User: An arginine stands beside tyrosine, leucine and valine on a helix of my target, a DUF6624 domain-containing protein from Actinomycetes. What does this site ask of a minibinder?

Target: MGEEPADQGTEPSDLAYLIDRVRVGEKRPQLYGTQYHAPDGALVPRPIEDREHLDERRAQVGLEPHADYDRSMHELHG

Starting binder: SEREELRRALREARRLYRRLEEEMEGEGVSAFKRLVRRILREVIEELEELERMDEEAEEDARWRFYFRQNELLVEMLMEIMRRQQ

Folding the sequences together gives this model.
Amino acid sequence: MGEEPADQGTEPSDLAYLIDRVRVGEKRPQLYGTQYHAPDGALVPRPIEDREHLDERRAQVGLEPHADYDRSMHELHG
Amino acid sequence: SEREELRRALREARRLYRRLEEEMEGEGVSAFKRLVRRILREVIEELEELERMDEEAEEDARWRFYFRQNELLVEMLMEIMRRQQ
């Protein structure tokens, strides 16, 4: 595929979201903690692979610490 | 209404899916386009399931969460594909 999308291409954080969406669809634990569900009415992240290094992976793609994202999700969706 | 917004999101997702299918039919297919198509198919199926639920379901916070999550994903994919052009 010809052109390099270096400047106007997909943001790394958008790619992280897409990667997690694919993994969730495959019933695999996600890498970046971007996908949530509400199995009993409580909003929680779907399973996450290697939570010890989660924030390191998120930082590498420009995402804020997961605890901050989780707080925002609960404030937005309660 | 949120049901009308859902139908709009579904129409946009189907339009993008058809366009992507046409692009893939004519040329070699990038791994990225196959990924987007796969996600779109799942999003469409989820939106269709939500559409089939009755009006009472729309008052459920889970219905709204899943609807909005899929709607935002459609918008994200549309923007990503637009930039890839």

Expert: That arginine, Arg21, forms a salt bridge with binder Glu46. The binder's second and fourth helices cover target Tyr17, Leu18 and Val22, and the fourth extends to a patch around target Tyr36, Leu43 and His77. All structures and effects on binding here are computed, not measured.

User: The first step changes the binder by Tyr66Arg, Gln69Leu and Arg83Thr. Tyr66 rests on target His37 and hydrogen-bonds to the Ala38 backbone; the other two only graze the target. How does the variant rank?

Expert: Far below the start in predicted binding, with no reliable pose to explain why. The starting design remains the current lead.

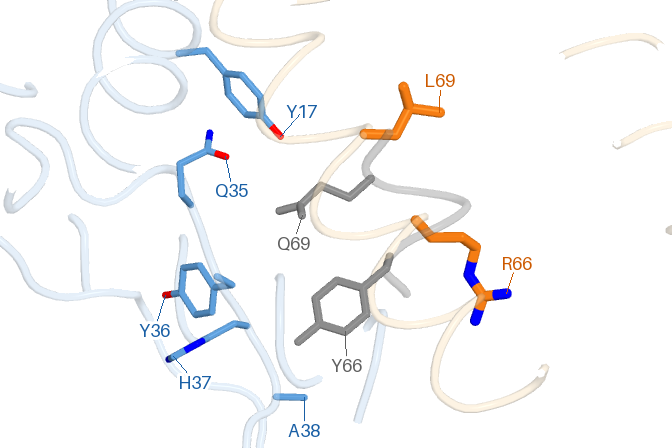
Tyr66Arg and Gln69Leu overlaid on the earlier pose, with old side chains gray, new ones orange, and target residues including Tyr36 and His37 blue. Each close-up shows one of several predicted models, with close polar atoms joined by dashes; a bond that most other predictions lack is treated as absent in the text.

User: Binder Phe65 contacts target Tyr36, Leu43, Met73 and His77. Is Phe65Val predicted to be tighter, looser or the same?

Expert: Much tighter, by prediction, and it becomes the current lead. Valine keeps those partners except Met73. Binder Tyr66 loses its backbone hydrogen bond, but binder Gln69 now lies against target Gln35 and Tyr36 and hydrogen-bonds to the Tyr36 backbone. Removing the rigid ring may let the helix settle against this loop.

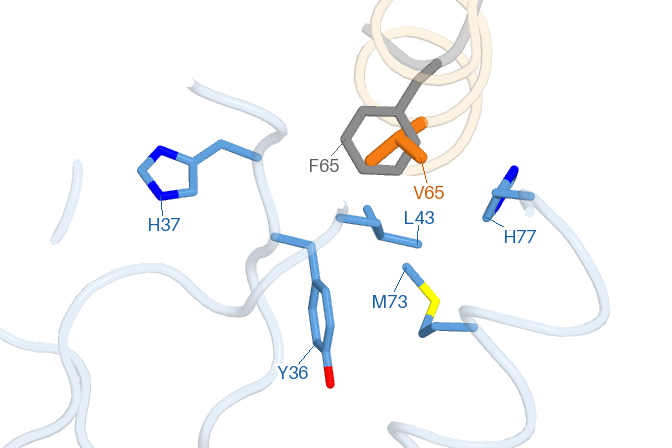
Phe65Val among target Tyr36, Leu43, Met73 and His77.

User: Val65Leu and Gln69Glu alter that pair on target Tyr36, while Glu71Arg changes a residue without a steady partner. Is the target expected to be held less tightly?

Expert: Yes, far less in the prediction. Leu65 keeps valine's contacts and adds target His37, but Glu69 loses the backbone hydrogen bond. Glutamate lacks glutamine's hydrogen-bond donor, a plausible cause that this step doesn't isolate.

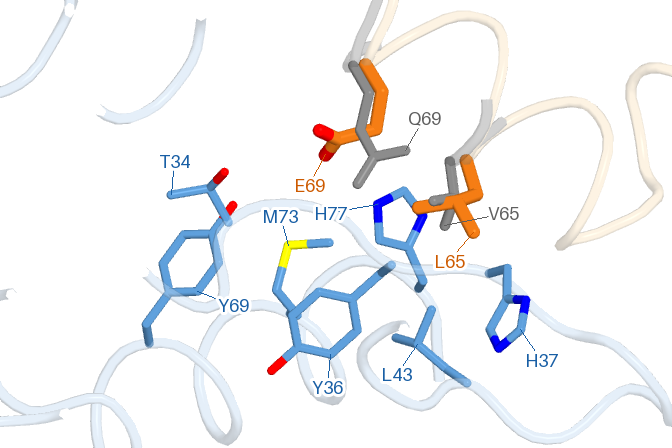
Val65Leu and Gln69Glu near target Tyr36, Leu43 and His77.

User: Binder Asn70 hydrogen-bonds to target Arg21, Leu72 leans on target Tyr17, and Arg83 hydrogen-bonds to the target's Gln8 backbone. True or false: Asn70Ser, Leu72Ala and Arg83His change little.

Expert: False; modelled binding deteriorates sharply. Ser70 and Ala72 make no lasting contact, and His83 only brushes target Asp7 and Gln8. The shorter side chains probably lack the reach.

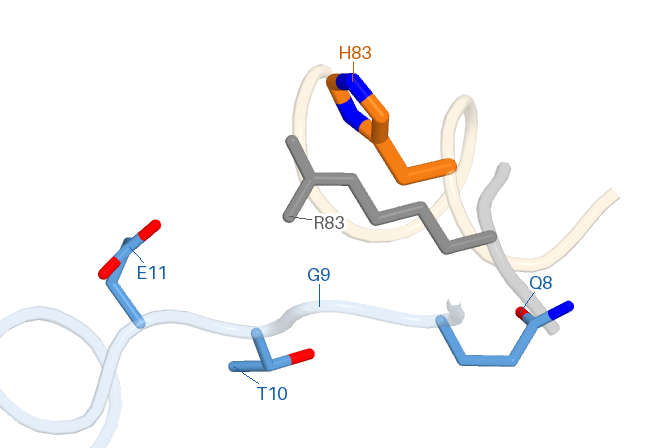
Arg83His beside target Gln8 through Glu11.

User: Do Arg38Glu, Glu42Lys and Leu73Ala improve or spoil computed binding? Arg38 forms a salt bridge with target Glu26, Glu42 grazes target Arg21, and Leu73 covers target Tyr17 and Arg21.

Expert: They are predicted to spoil it badly, leaving no dependable pose. Both charge reversals could bring like charges together, and alanine removes hydrophobic surface, so any of them might contribute.

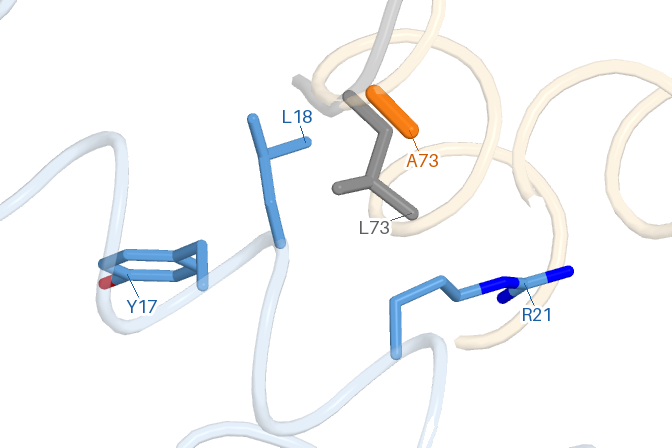
Leu73Ala facing target Tyr17, Leu18 and Arg21.

User: Where do Leu35Val, Val65Glu and Gln69Ile rank? Leu35 originally meets target Val22, while Val65 and Gln69 share target Tyr36.

Expert: Far below the current lead in the calculation, with no convincing pose. Glutamate would put charge in a largely hydrophobic patch, and isoleucine cannot make glutamine's hydrogen bond; either may matter.

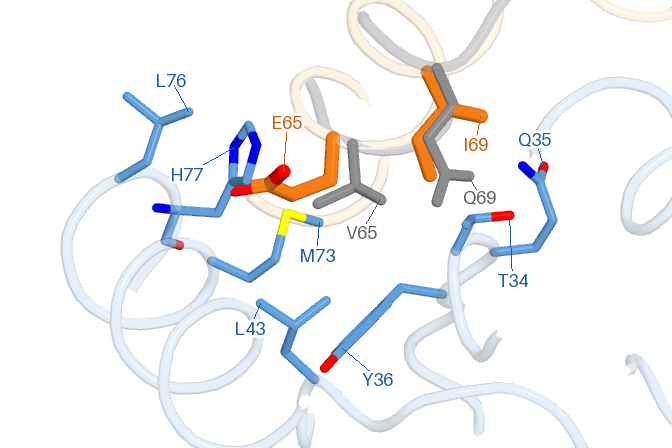
Val65Glu and Gln69Ile overlaid on the earlier pose near target Gln35, Tyr36 and Leu43.

User: Binder Glu42 skims target Arg21, Ala61 skims target His77, and Glu79 has no steady partner. What is the verdict on Glu42Ser, Ala61Glu and Glu79Ala?

Expert: Looser, as computed. Ser42 gains hydrogen bonding to target Arg21 and Glu61 presses against target His77, so the contacts don't explain the decline.

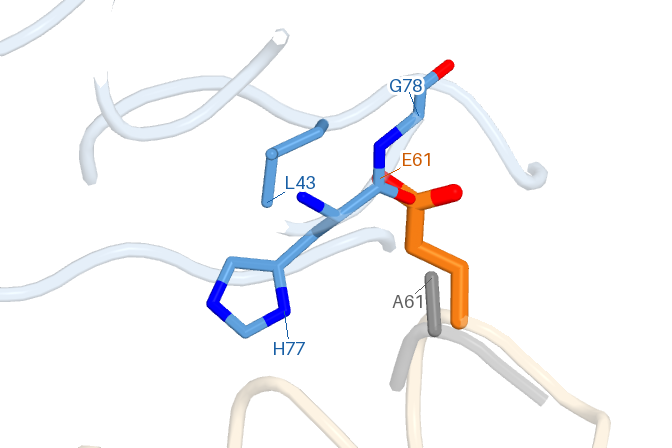
Ala61Glu near target Leu43 and His77.

User: Does modelled binding weaken with Val43Tyr, Ala61Leu and Gln69Tyr? Val43 and Ala61 just reach target Arg21 and His77, respectively, and Gln69 bonds to the target's Tyr36 backbone.

Expert: Yes, it is expected to weaken greatly, and the pose is uncertain. The new rings may crowd the interface, or losing glutamine's bond may be costly.

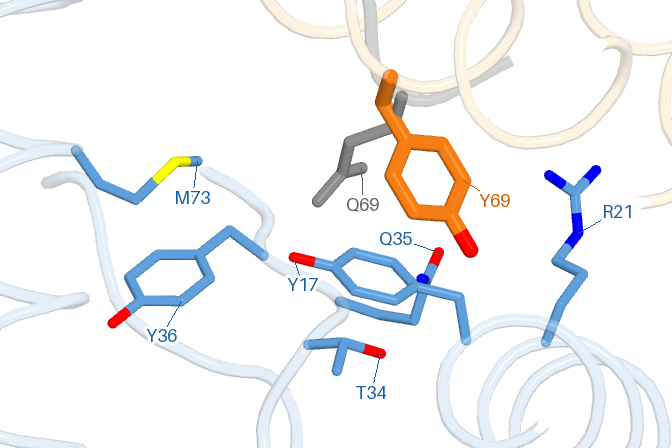
Gln69Tyr overlaid on the earlier pose near target Tyr17, Gln35 and Tyr36.

User: True or false: Arg83Met alone, replacing the side chain bonded to the target's Gln8 backbone, makes little difference.

Expert: False; predicted binding worsens. Methionine rests against target Gly9, which apparently doesn't make up for arginine's polar contact.

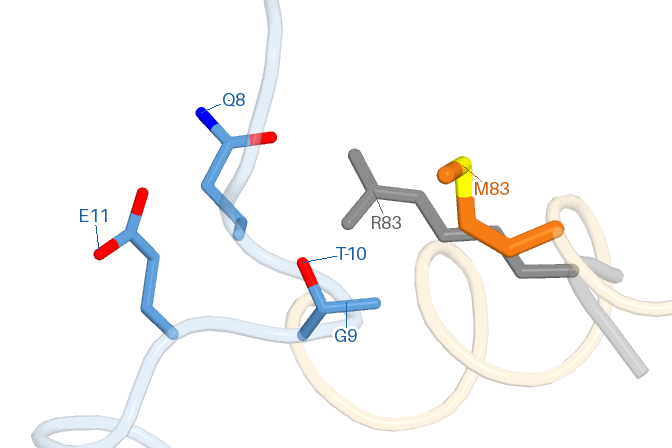
Arg83Met beside target Gln8 and Gly9.

User: Binder Arg38 pairs with target Glu26, Ile39 covers target Leu18 and Val22, and Arg68 lies on target His77. Do Arg38Ala, Ile39Ala and Arg68Lys help or harm?

Expert: Seemingly neither, in the model, so they aren't kept. Ala38 meets target Val22, Ala39 makes only faint contact, and Lys68 stays on target His77. Binder Val65 loses target Tyr36, but binder Phe32 and Leu35 pick up target Leu15, Leu18 and Ile19 between them, perhaps compensating. The salt bridge looks dispensable.

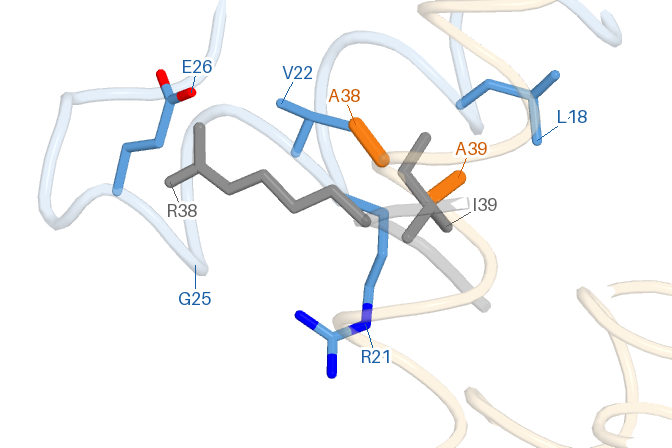
Ile39Ala and Arg38Ala opposite target Leu18, Val22 and Glu26.

User: How does Val65Met rank, given that valine touches target Tyr36, Leu43 and His77?

Expert: Level with the current lead in predicted binding, so valine stays. Methionine adds target His37, and binder Tyr66 regains its backbone bond, while binder Gln69 loses its packing against target Tyr36. The patch seems to accommodate a flexible hydrophobic chain better than phenylalanine's ring.

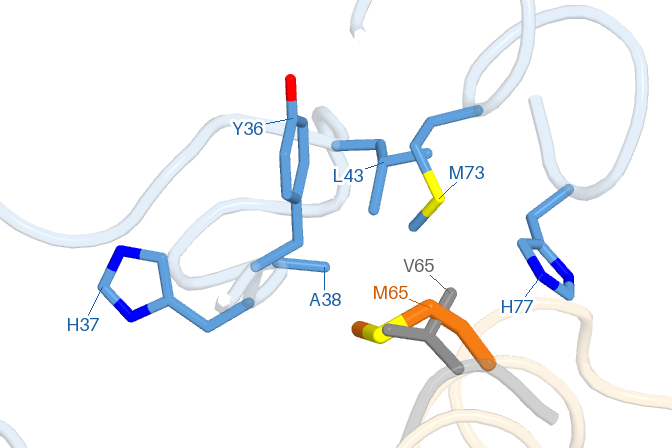
Val65Met among target Tyr36, His37, Leu43 and His77.

User: Arg83Tyr again replaces the partner of target Gln8. Is computed binding tighter, looser or the same?

Expert: Looser, by prediction. Tyrosine lies against target Asp7 without the backbone hydrogen bond. As with methionine, packing seems a poor substitute for a long, positively charged donor in this acidic stretch.

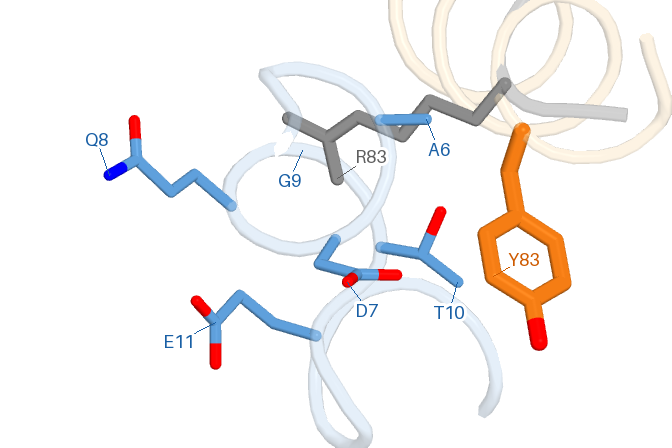
Arg83Tyr alongside target Ala6 through Glu11.

User: Binder Met76 spans target Asp14 and Tyr17. Is Met76Val expected to loosen binding?

Expert: No, computed binding is about equal, and methionine stays. Valine retains only target Asp14, while binder Arg38 loses its salt bridge and binder Tyr66 leaves target His37. The contacts don't show why this costs so little.

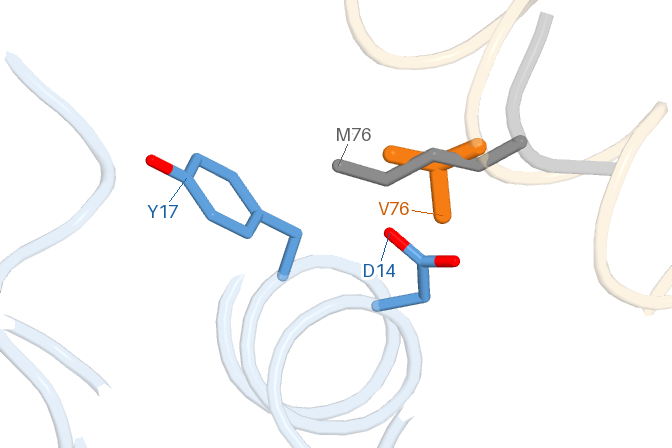
Met76Val next to target Asp14 and Tyr17.

User: Binder Arg38, Ile80 and Arg83 engage target Glu26, Thr10 and Gln8, respectively. True or false: Arg38Phe, Ile80Val and Arg83Leu leave modelled binding much as it is.

Expert: False; predicted binding falls steeply. Phe38 finds no steady partner, Val80 scarcely reaches target Thr10, and Leu83 sits on target Gly9. Losing Arg83 probably contributes, though its milder single replacements suggest the others add to the damage.

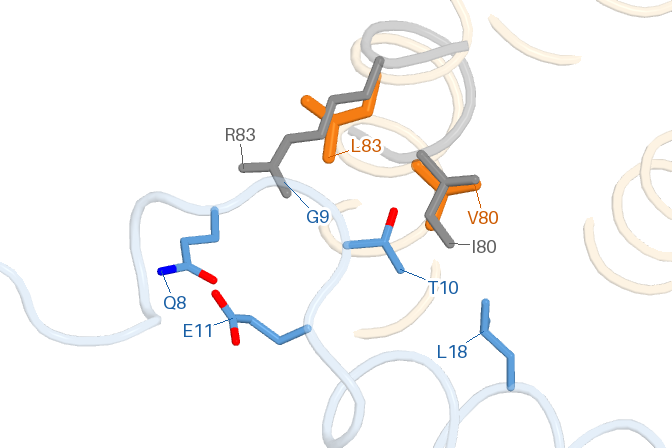
Arg83Leu and Ile80Val near target Gly9, Thr10 and Leu18.

User: Do Ala61Leu, Arg62Lys and Met76Ile improve or spoil things? Ala61 brushes target His77, Arg62 rests on target Ala38, and Met76 on target Asp14 and Tyr17.

Expert: They improve modelled binding, and all three enter the current lead. Leu61 reaches target Ala38, Leu43 and His77, Lys62 only grazes Ala38, and Ile76 keeps methionine's partners. Binder Tyr66 trades target His37 for a hydrogen bond to target Arg46, binder Arg83 forms a salt bridge with target Glu11, and binder Phe32 meets target Ala6. Leucine's fuller coverage may help, but its share isn't isolated.

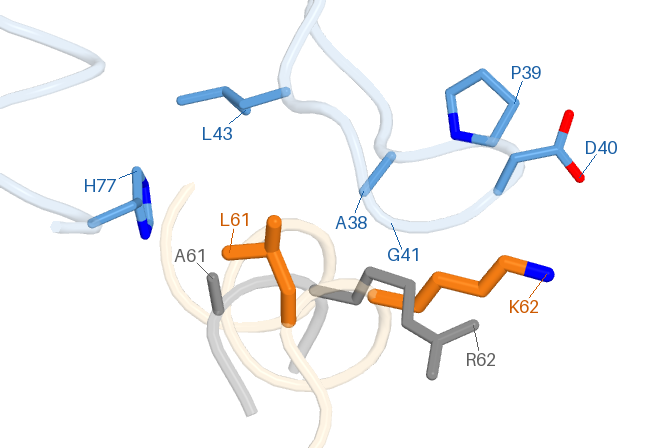
Ala61Leu and Arg62Lys near target Ala38, Leu43 and His77.

User: Where do Ser30Glu, Gln69Ile and Ile76Met rank? Ser30, in a binder loop, skims target Asp7; Gln69 bonds to the target's Tyr36 backbone; Ile76 covers target Asp14 and Tyr17.

Expert: Far below the current lead, by prediction, with no trustworthy pose. Earlier leads tolerate Met76, so suspicion falls on the lost glutamine bond or the new negative charge near target Asp7.

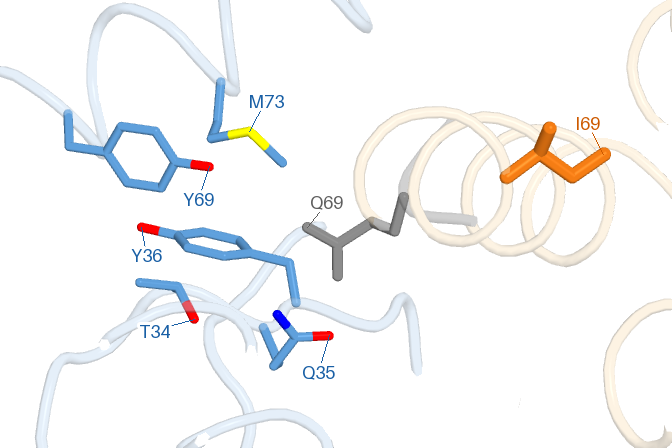
Gln69Ile overlaid on the earlier pose near target Thr34, Gln35 and Tyr36.

User: Met78, on the binder's fourth helix, has no lasting target contact. What is the verdict on Met78Arg?

Expert: About the same predicted binding, and it isn't adopted. Arginine finds no partner either, presumably because this position lies outside the interface.

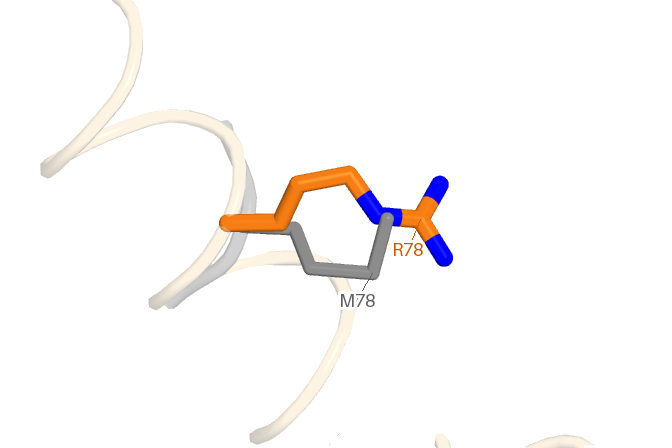
Met78Arg, with no target residue close enough to draw.

User: Is the target predicted to be bound less tightly after Ile39Val, Glu42Leu and Leu77Ile? Ile39 touches target Leu18 and Val22, Glu42 just reaches target Arg21, and Leu77 meets target Leu18.

Expert: No, more tightly in the prediction, and all three are kept. Val39 and Ile77 contact target Leu18, and both Val39 and Leu42 lie against target Arg21. Binder Leu35 gains target Leu18 and Val22, and binder Phe32 shifts to target Thr10, though binder Asn70 loses its bond to Arg21. Arginine has a hydrocarbon stem that nonpolar neighbors can cover, which may explain the group's gain.

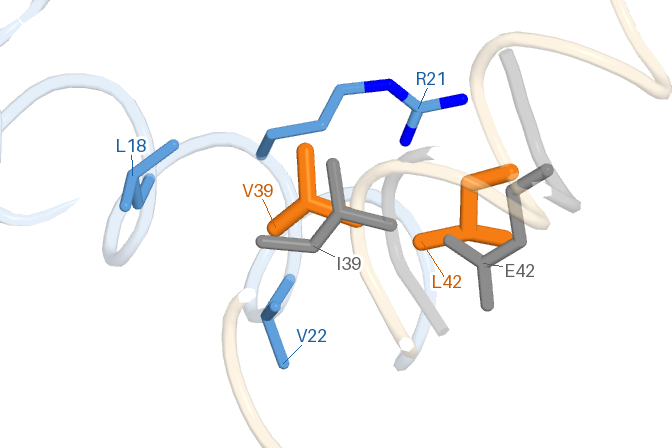
Ile39Val and Glu42Leu against target Leu18, Arg21 and Val22.

User: Which design comes out best overall?

Expert: This one, predicted to bind far better than the start. It carries Ile39Val, Glu42Leu, Ala61Leu, Arg62Lys, Phe65Val, Met76Ile and Leu77Ile.

Final binder: SEREELRRALREARRLYRRLEEEMEGEGVSAFKRLVRRVLRLVIEELEELERMDEEAEEDLKWRVYFRQNELLVEIIMEIMRRQQ

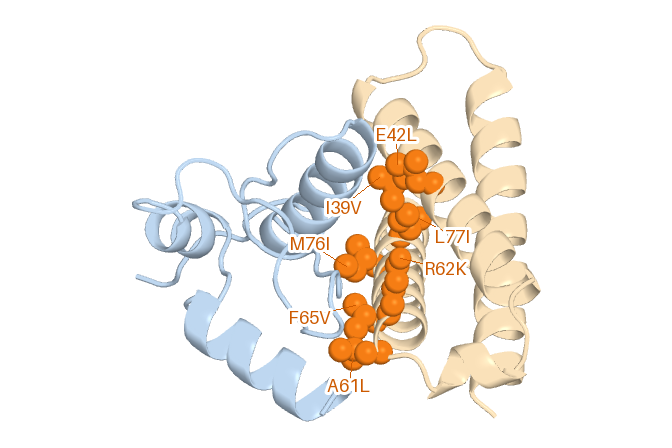
The whole final complex, with the target pale blue, the binder pale orange, and side chains that differ from the start as orange spheres.

User: So what does this target want from a binder?

Expert: The predictions favor hydrophobic cover over two patches. On the target helix bearing Tyr17, Leu18, Arg21 and Val22, it comes from binder Leu35, Val39, Leu42, Leu72, Leu73, Ile76 and Ile77, with binder Glu46 balancing the arginine's charge. Around target Tyr36, Leu43 and His77, they favor valine or methionine over phenylalanine at binder position 65, the clearest single gain, with Leu61 alongside as part of a successful group.

They also favor keeping particular polar contacts. Binder Arg83 beside the target's acidic loop does better than methionine or tyrosine. Binder Gln69 bonds to the target's Tyr36 backbone, and every variant replacing it fares far worse, although none changes it alone.

The changes to avoid, judging from combined replacements, are negative charge at binder positions 65 and 69, large rings at 43 and 69, and trimming binder Leu72 or Leu73 to alanine.